The starting design was a nanobody modeled against a DinB family protein from Actinomycetes. All structures here were computed, and every effect on binding is a prediction drawn from them.

Target: MLARDDVAVRPAPAVWSPLEYACHVRDVFVVFADRATLMLTEDGPRFADWDQDAAAIAGRYWEQDPHRVAEELAEQGSHLSAVFAAVPPQSWARTGLRSNGSSFTVDSLGRYLLHDVVHHVADVSG

Starting nanobody: QVQLVESGGGLVQPGRSLRLSCAASGYPFKFFAAAWYRQAPGKQRELVASITSSGSTTYADSVKGRFTISRDNGKNTVYLQMNSLKPEDTAVYYCNVAGLSYWGQGTQVTVSS

Computed backbone of the complex, before any changes:
């Protein structure tokens, strides 16, 4: 994915490039690992909305170094995986609250993440 | 819970300096870009300076050469060094960290003789 010559080229104006998607997935891993960790250590933490488009613009995803992004993506993916691998059986039901007050669990967070990441990988692979 | 706390504002004479601080907590700060915005009475909030997680910076034209943004990831803090202050720099200054829709109370900077 990040080894292609056109990694920073958007396939359409409203569709992220492979580089931008890789930056996005890296940052999703960071946010979800943080949320999972807080749900495991605090009772019912409440999370503000995370604005992925604002993060992409402020982070200048289109100009990040593809090789460094690949390293960071692998590092954050391994960290997130380790967080979920360490979840005690009784803690999968621990909850967090979205900004609208609705609840989710450590388990549903993990399942949502897997669905979202798998779905978007097809968009960046040519 | 996420908190952003701005400090360091005050009343100063033109030509003087101030250093603003923004302490972030409850968010994985070191992984995200940070920025300073300002809002004068009756005006829209405008970007003053930004810094990426890797340290790359940008500045509004009106502050280039006078203001410097920096960060200390160990303290989850972003700074704005403001030199050669002018009356037009008078505003409430707000920090932001990329991805957050949360804004703090801000810190007032007033430049007046």
């Amino acid at each position: 994915m990040l080894a292609r010559d056109d990694v920073a080229v958007r396939p359409a104006p409203a569709v992220w490039s492979p580089l931008e998607y890789a930056c996005h997935v890296r940052d999703v891993f960071v946010v979800f690992a943080d949320r999972a960790t807080l749900m495991l250590t605090e009772d019912g933490p409440r999370f503000a909305d995370w604005d992925q488009d604002a993060a992409a613009i402020a982070g200048r995803y289109w100009e990040q170094d593809p090789h460094r992004v690949a390293e960071e993506l692998a590092e954050q993916g391994s960290h997130l995986s380790a967080v979920f691998a360490a979840v005690p059986p009784q803690s999968w039901a621990r909850t967090g609250l979205r900004s609208n007050g609705s609840s989710f669990t450590v388990d549903s967070l993990g399942r949502y993440l897997l669905h979202d990441v798998v779905h978007h990988v097809a968009d960046v692979s040519g | 819970q996420v908190q952003l706390v701005e400090s360091g504002g005050g009343l100063v004479q033109p030509g003087r300096s101030l250093r603003l601080s923004c302490a972030a907590s409850g968010y994985p700060f070191k992984f995200f870009a940070a920025a300073w915005y300002r809002q004068a009475p009756g005006k829209q909030r405008e970007l003053v300076a930004s810094i990426t997680s890797s340290g790359s910076t940008t500045y509004a034209d009106s502050v280039k050469g006078r203001f410097t943004i920096s960060r200390d990831n160990g303290k989850n803090t972003v700074y704005l060094q403001m030199n050669s202050l002018k009356p037009e720099d008078t505003a409430v200054y707000y920090c932001n960290v990329a991805g957050l829709s949360y804004w703090g109370q801000g810190t007032q900077v007033t430049v007046s003789s």

Residues are numbered sequentially along each chain, not by an antibody scheme. The nanobody leaned mainly on CDR1: Y27, P28, F31 and F32 covered the target's helical D27, V30, V31, D34 and Q76 and its loop residue W50, while A33 met target A58. In CDR3, A98 rested on target A55, and G99 made a backbone-to-backbone hydrogen bond with target D51. Each design was compared with its parent, the best one so far.

The first change, S54->Q, replaced a CDR2 serine that only grazed target R68. It was predicted to improve binding and was kept. Glutamine hydrogen-bonded to target Q64 and packed against Q64 and R68, probably because its longer polar side chain could span the gap. Binder T52 and S56 also gained contacts.

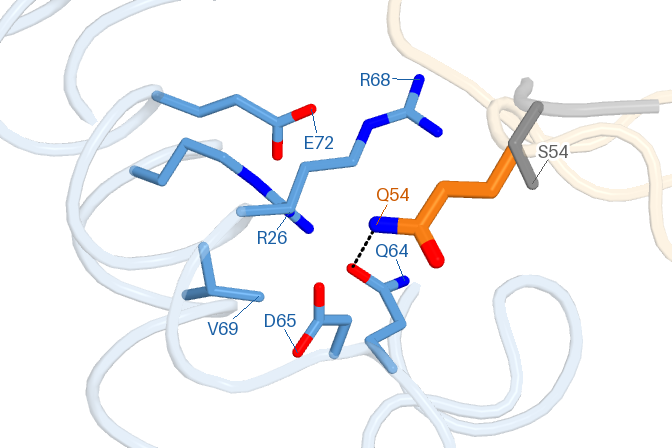
S54->Q near target Q64 and R68, with the old side chain gray, the new one orange and target residues blue. The close-ups each come from a single predicted structure, whose polar contacts are dashed; the description keeps to bonds found in a majority of the models.

Y27->R removed a CDR1 tyrosine that hydrogen-bonded to target W50. This design was predicted to bind better and became the parent. Arginine reached a different patch, bonding to target Q76 and lying against H79, which plausibly suited a long, flexible hydrogen-bond donor. Binder Q1 gained contacts with target D34 and L38, although S56 lost its bonds to target R60.

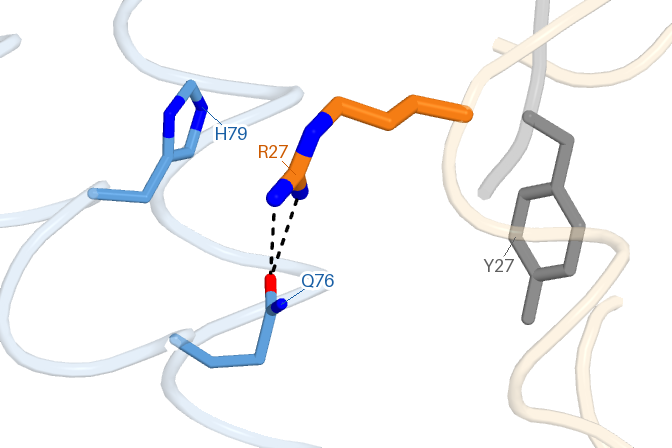
Y27->R beside target Q76 and H79, with the old binder overlaid on the new pose.

R27->T exchanged that arginine, with its hold on target Q76 and H79, for a small polar residue. The prediction was for worse binding. Threonine found no stable partner, presumably for lack of reach, and binder Q1 lost its contacts too.

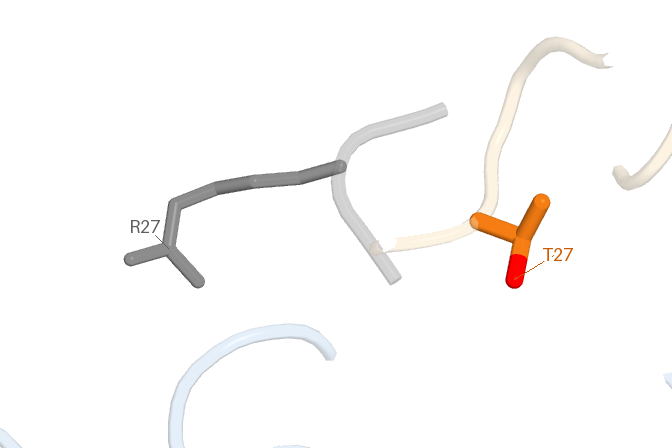
R27->T, with the old binder overlaid on the new pose and no target residue near enough to draw.

F31->L + T52->E + G99->P altered all three CDRs. F31 had rested on target V30 and Q76, T52 on G59 and R60, and G99 had bonded to D51. Together they were predicted to impair binding severely. The pose shifted: L31 met target E72 and Q76, E52 kept threonine's partners, and P99 moved to target D27, V30, V31 and W50. Proline lacks a backbone NH, which may explain the missing D51 bond, but no single change could be blamed.

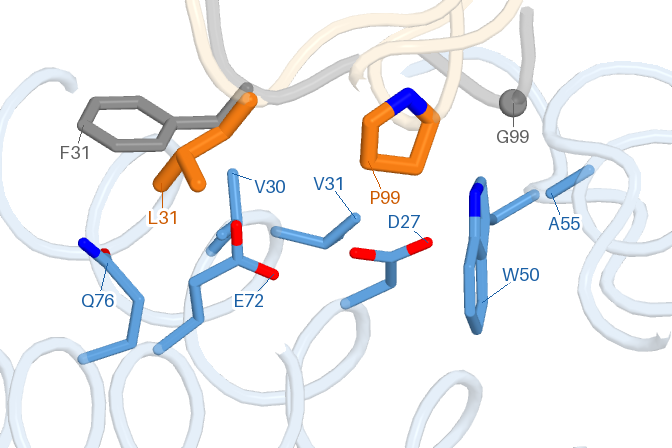
G99->P and F31->L near target V30, W50 and Q76, with the old binder overlaid on the new pose.

In R27->S + P28->K + Y102->N, the outgoing residues touched target Q76 and H79, V30 and D34, and A48, respectively. The design was predicted to bind far worse. S27 had no lasting contact, K28 retained only target V30, and N102 scarcely reached A48. Thinner packing at all three sites probably added up.

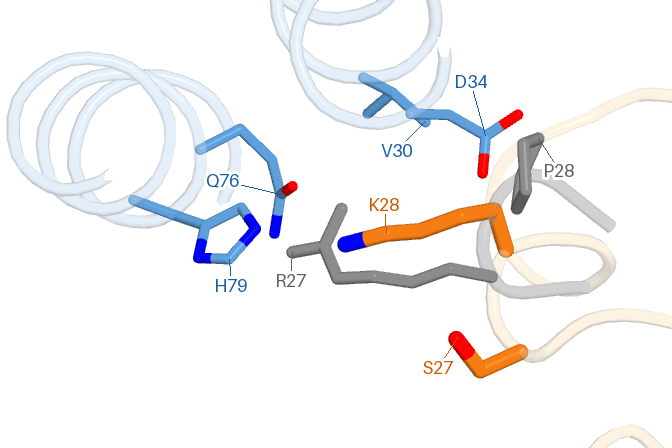
P28->K and R27->S with target V30, D34, Q76 and H79.

F31->Y added a hydroxyl to the ring lying on target V30 and Q76. Binding was predicted to be worse. Tyrosine kept both contacts and even hydrogen-bonded to Q76, but binder Q1 lost its hold on target D34, L38 and R46. The new bond may not have repaid the cost of taking a hydroxyl out of water.

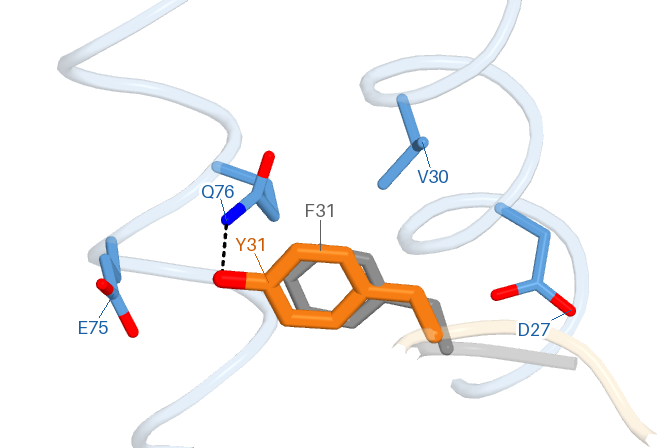
F31->Y with target V30 and Q76.

P28->I + L100->F + Y102->L replaced residues packing on target V30 and D34, W50, and A48, respectively. The combination was predicted to improve binding and was carried forward. Each new side chain kept the same partners, while binder S101 lost a backbone bond to target D49. A closer hydrophobic fit, such as phenylalanine against tryptophan, is a plausible reason, though the individual contributions were not separated.

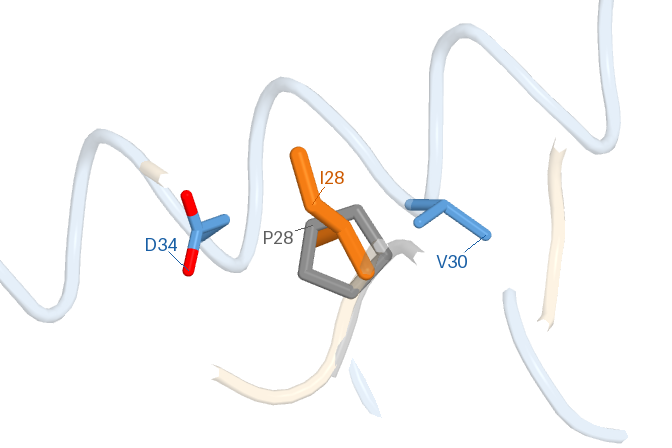
P28->I with target V30 and D34.

F32->L + G99->E + F100->N took away the ring covering target D27, V30, V31 and W50, the glycine bonded to D51, and the second ring on W50. This was predicted to impair binding greatly. L32 held only target D27, E99 met A55 without the D51 bond, and N100 merely brushed A48. Uncovering the hydrophobic patch likely contributed.

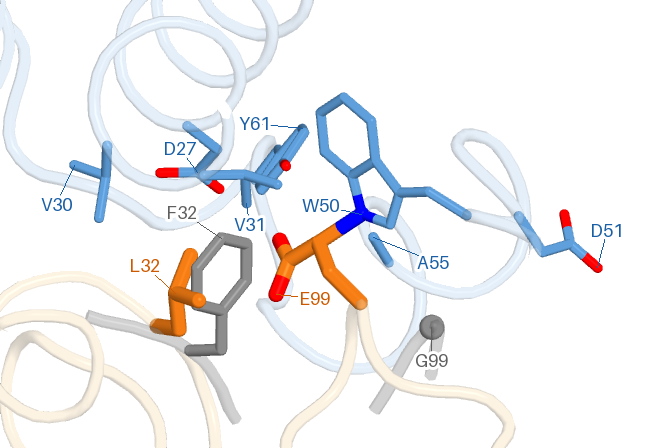
G99->E and F32->L with target D27, V30, V31, W50 and D51.

I28->L swapped the residue on target V30 and D34 for its isomer. Predicted binding was about the same, so the parent stayed. Leucine made the same contacts, suggesting that the position of the branch mattered little.

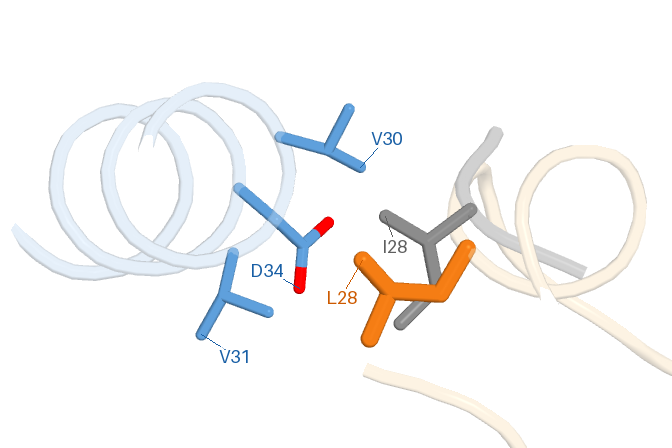
I28->L with target V30, V31 and D34.

S56->L enlarged a CDR2 residue that lay just within reach of target R60 and E63. The design was predicted to bind about as well as its parent and was not kept. Leucine packed on both, but these charged partners probably offered little hydrophobic reward.

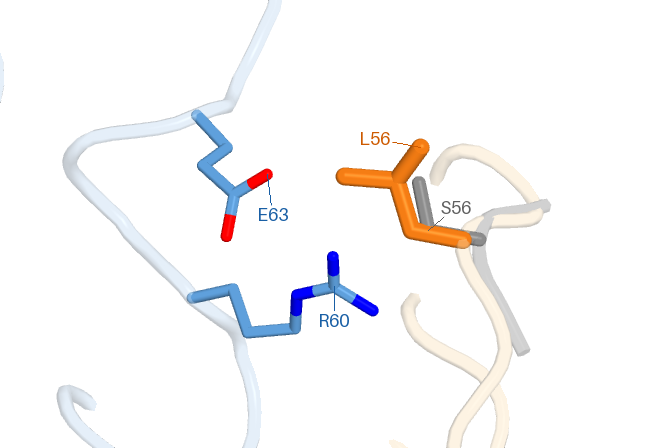
S56->L with target R60 and E63.

Next came R27->Y + F31->D + G99->E. In the current parent, R27 only skimmed target V30, D34, Q76 and H79, while F31 packed on V30 and Q76 and G99 bonded to D51. The design was predicted to bind much worse. It could not be placed reliably on the target, so its contacts were unknown. Two added carboxylates near an already acidic surface may have played a part.

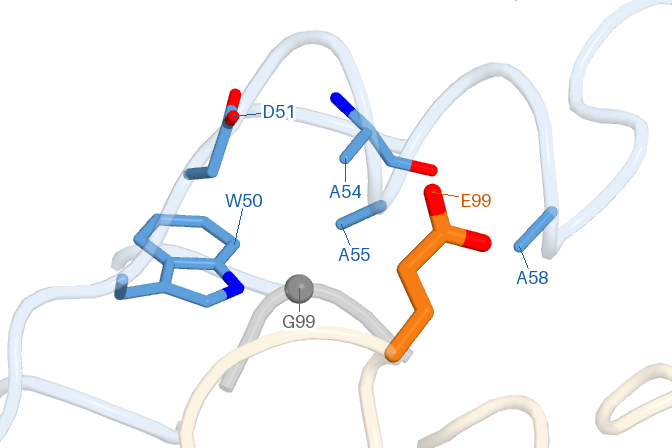
G99->E near target W50, D51 and A55, with the variant overlaid on the earlier design's pose.

G99->L by itself put a bulky side chain where glycine's backbone bonded to target D51. It was predicted to impair binding sharply. Leucine packed on target A54 and A58, and binder S101 regained its bond to target D49, but the D51 bond disappeared. The side chain probably crowded a spot where the two chains ran close.

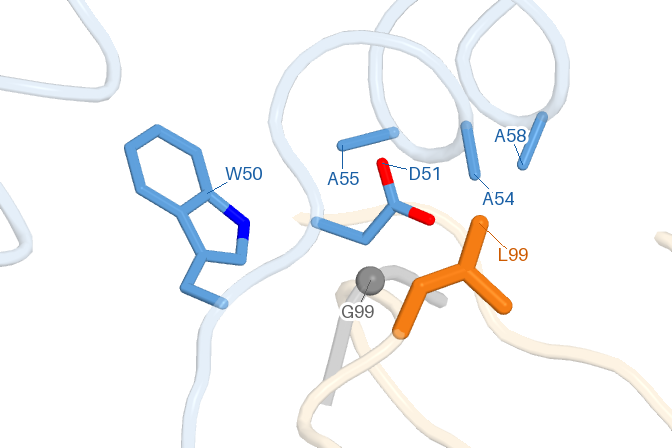
G99->L with target D51, A54 and A58.

R27->T + F31->V + G99->E again altered the loosely placed arginine, the ring on target V30 and Q76, and the glycine paired with D51. Worse binding was predicted. T27 had no consistent partner, V31 touched target R26 and V30, and E99 lay on A54, A55 and A58 without the D51 bond. The contacts did not explain why this design suffered less than G99->L.

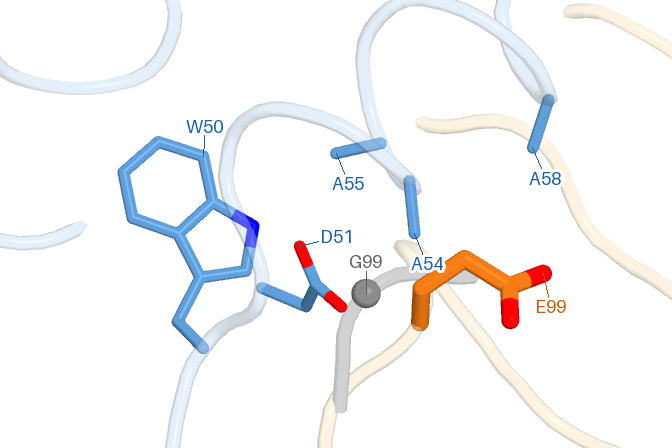
G99->E with target D51, A54, A55 and A58.

G99->N offered a small polar side chain at the backbone link to target D51. This design was predicted to bind worse. Asparagine preserved the bond and added packing on target W50 and A55, so the bond alone was evidently insufficient. Glycine's small size or backbone freedom may have mattered too.

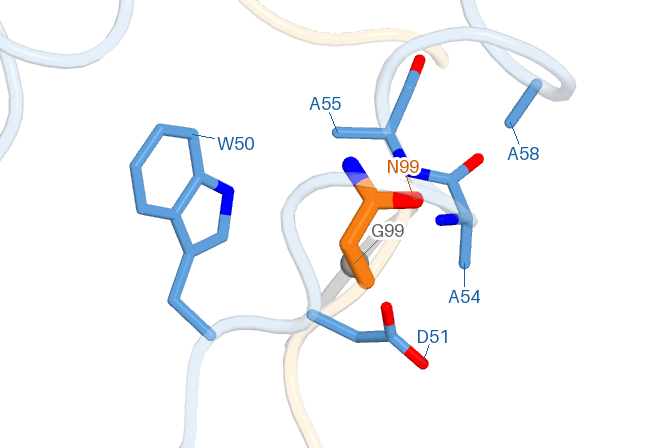
G99->N with target W50, D51 and A55.

R27->K kept the charge of the arginine hovering near target V30, D34, Q76 and H79. Predicted binding was essentially unchanged, and arginine stayed. Lysine made no persistent contact, hinting that length or positive charge counted for more than a particular hydrogen bond.

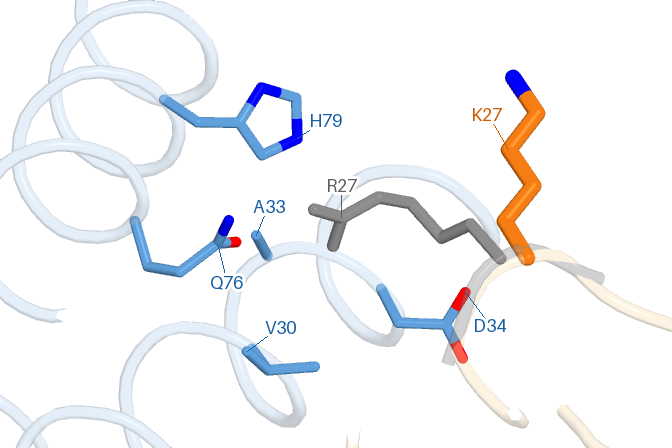
R27->K with target V30, D34, Q76 and H79.

A98->Y placed a large ring where alanine lightly touched target A55 and A58. The change was predicted to impair binding. Tyrosine packed on A58 alone and may have been too bulky so close to the helix.

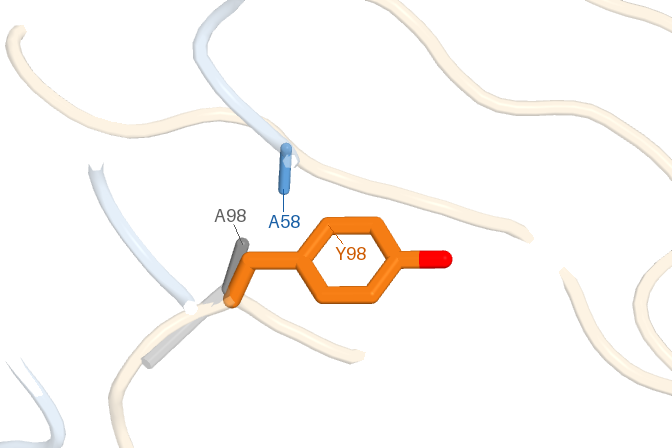
A98->Y with target A58.

The best design overall carried Y27->R + P28->I + S54->Q + L100->F + Y102->L. It was predicted to bind far better than the start, with moderate confidence in the modeled interface.

Final nanobody: QVQLVESGGGLVQPGRSLRLSCAASGRIFKFFAAAWYRQAPGKQRELVASITSQGSTTYADSVKGRFTISRDNGKNTVYLQMNSLKPEDTAVYYCNVAGFSLWGQGTQVTVSS

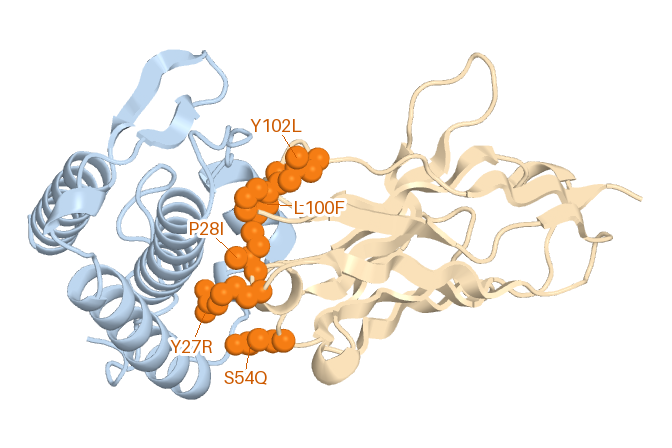
The final complex, with the target pale blue, the binder pale orange and side chains that differ from the start as orange spheres.

For this target, the predictions favor hydrophobic cover over its V30, V31 and W50: phenylalanine at binder positions 31, 32 and 100 and isoleucine or leucine at 28, with leucine at 102 on target A48. The support for 32, 100 and 102 came only from combined changes. They also favor glycine at binder 99, paired with the backbone of target D51, and a small residue at 98. At the edges, glutamine at binder 54 suited target Q64, D65 and R68, and arginine or lysine suited position 27. The predictions argue against a side chain at 99, a large ring at 98, a hydroxyl on the ring at 31 and a short residue at 27. Extra contacts alone did not ensure better predicted binding.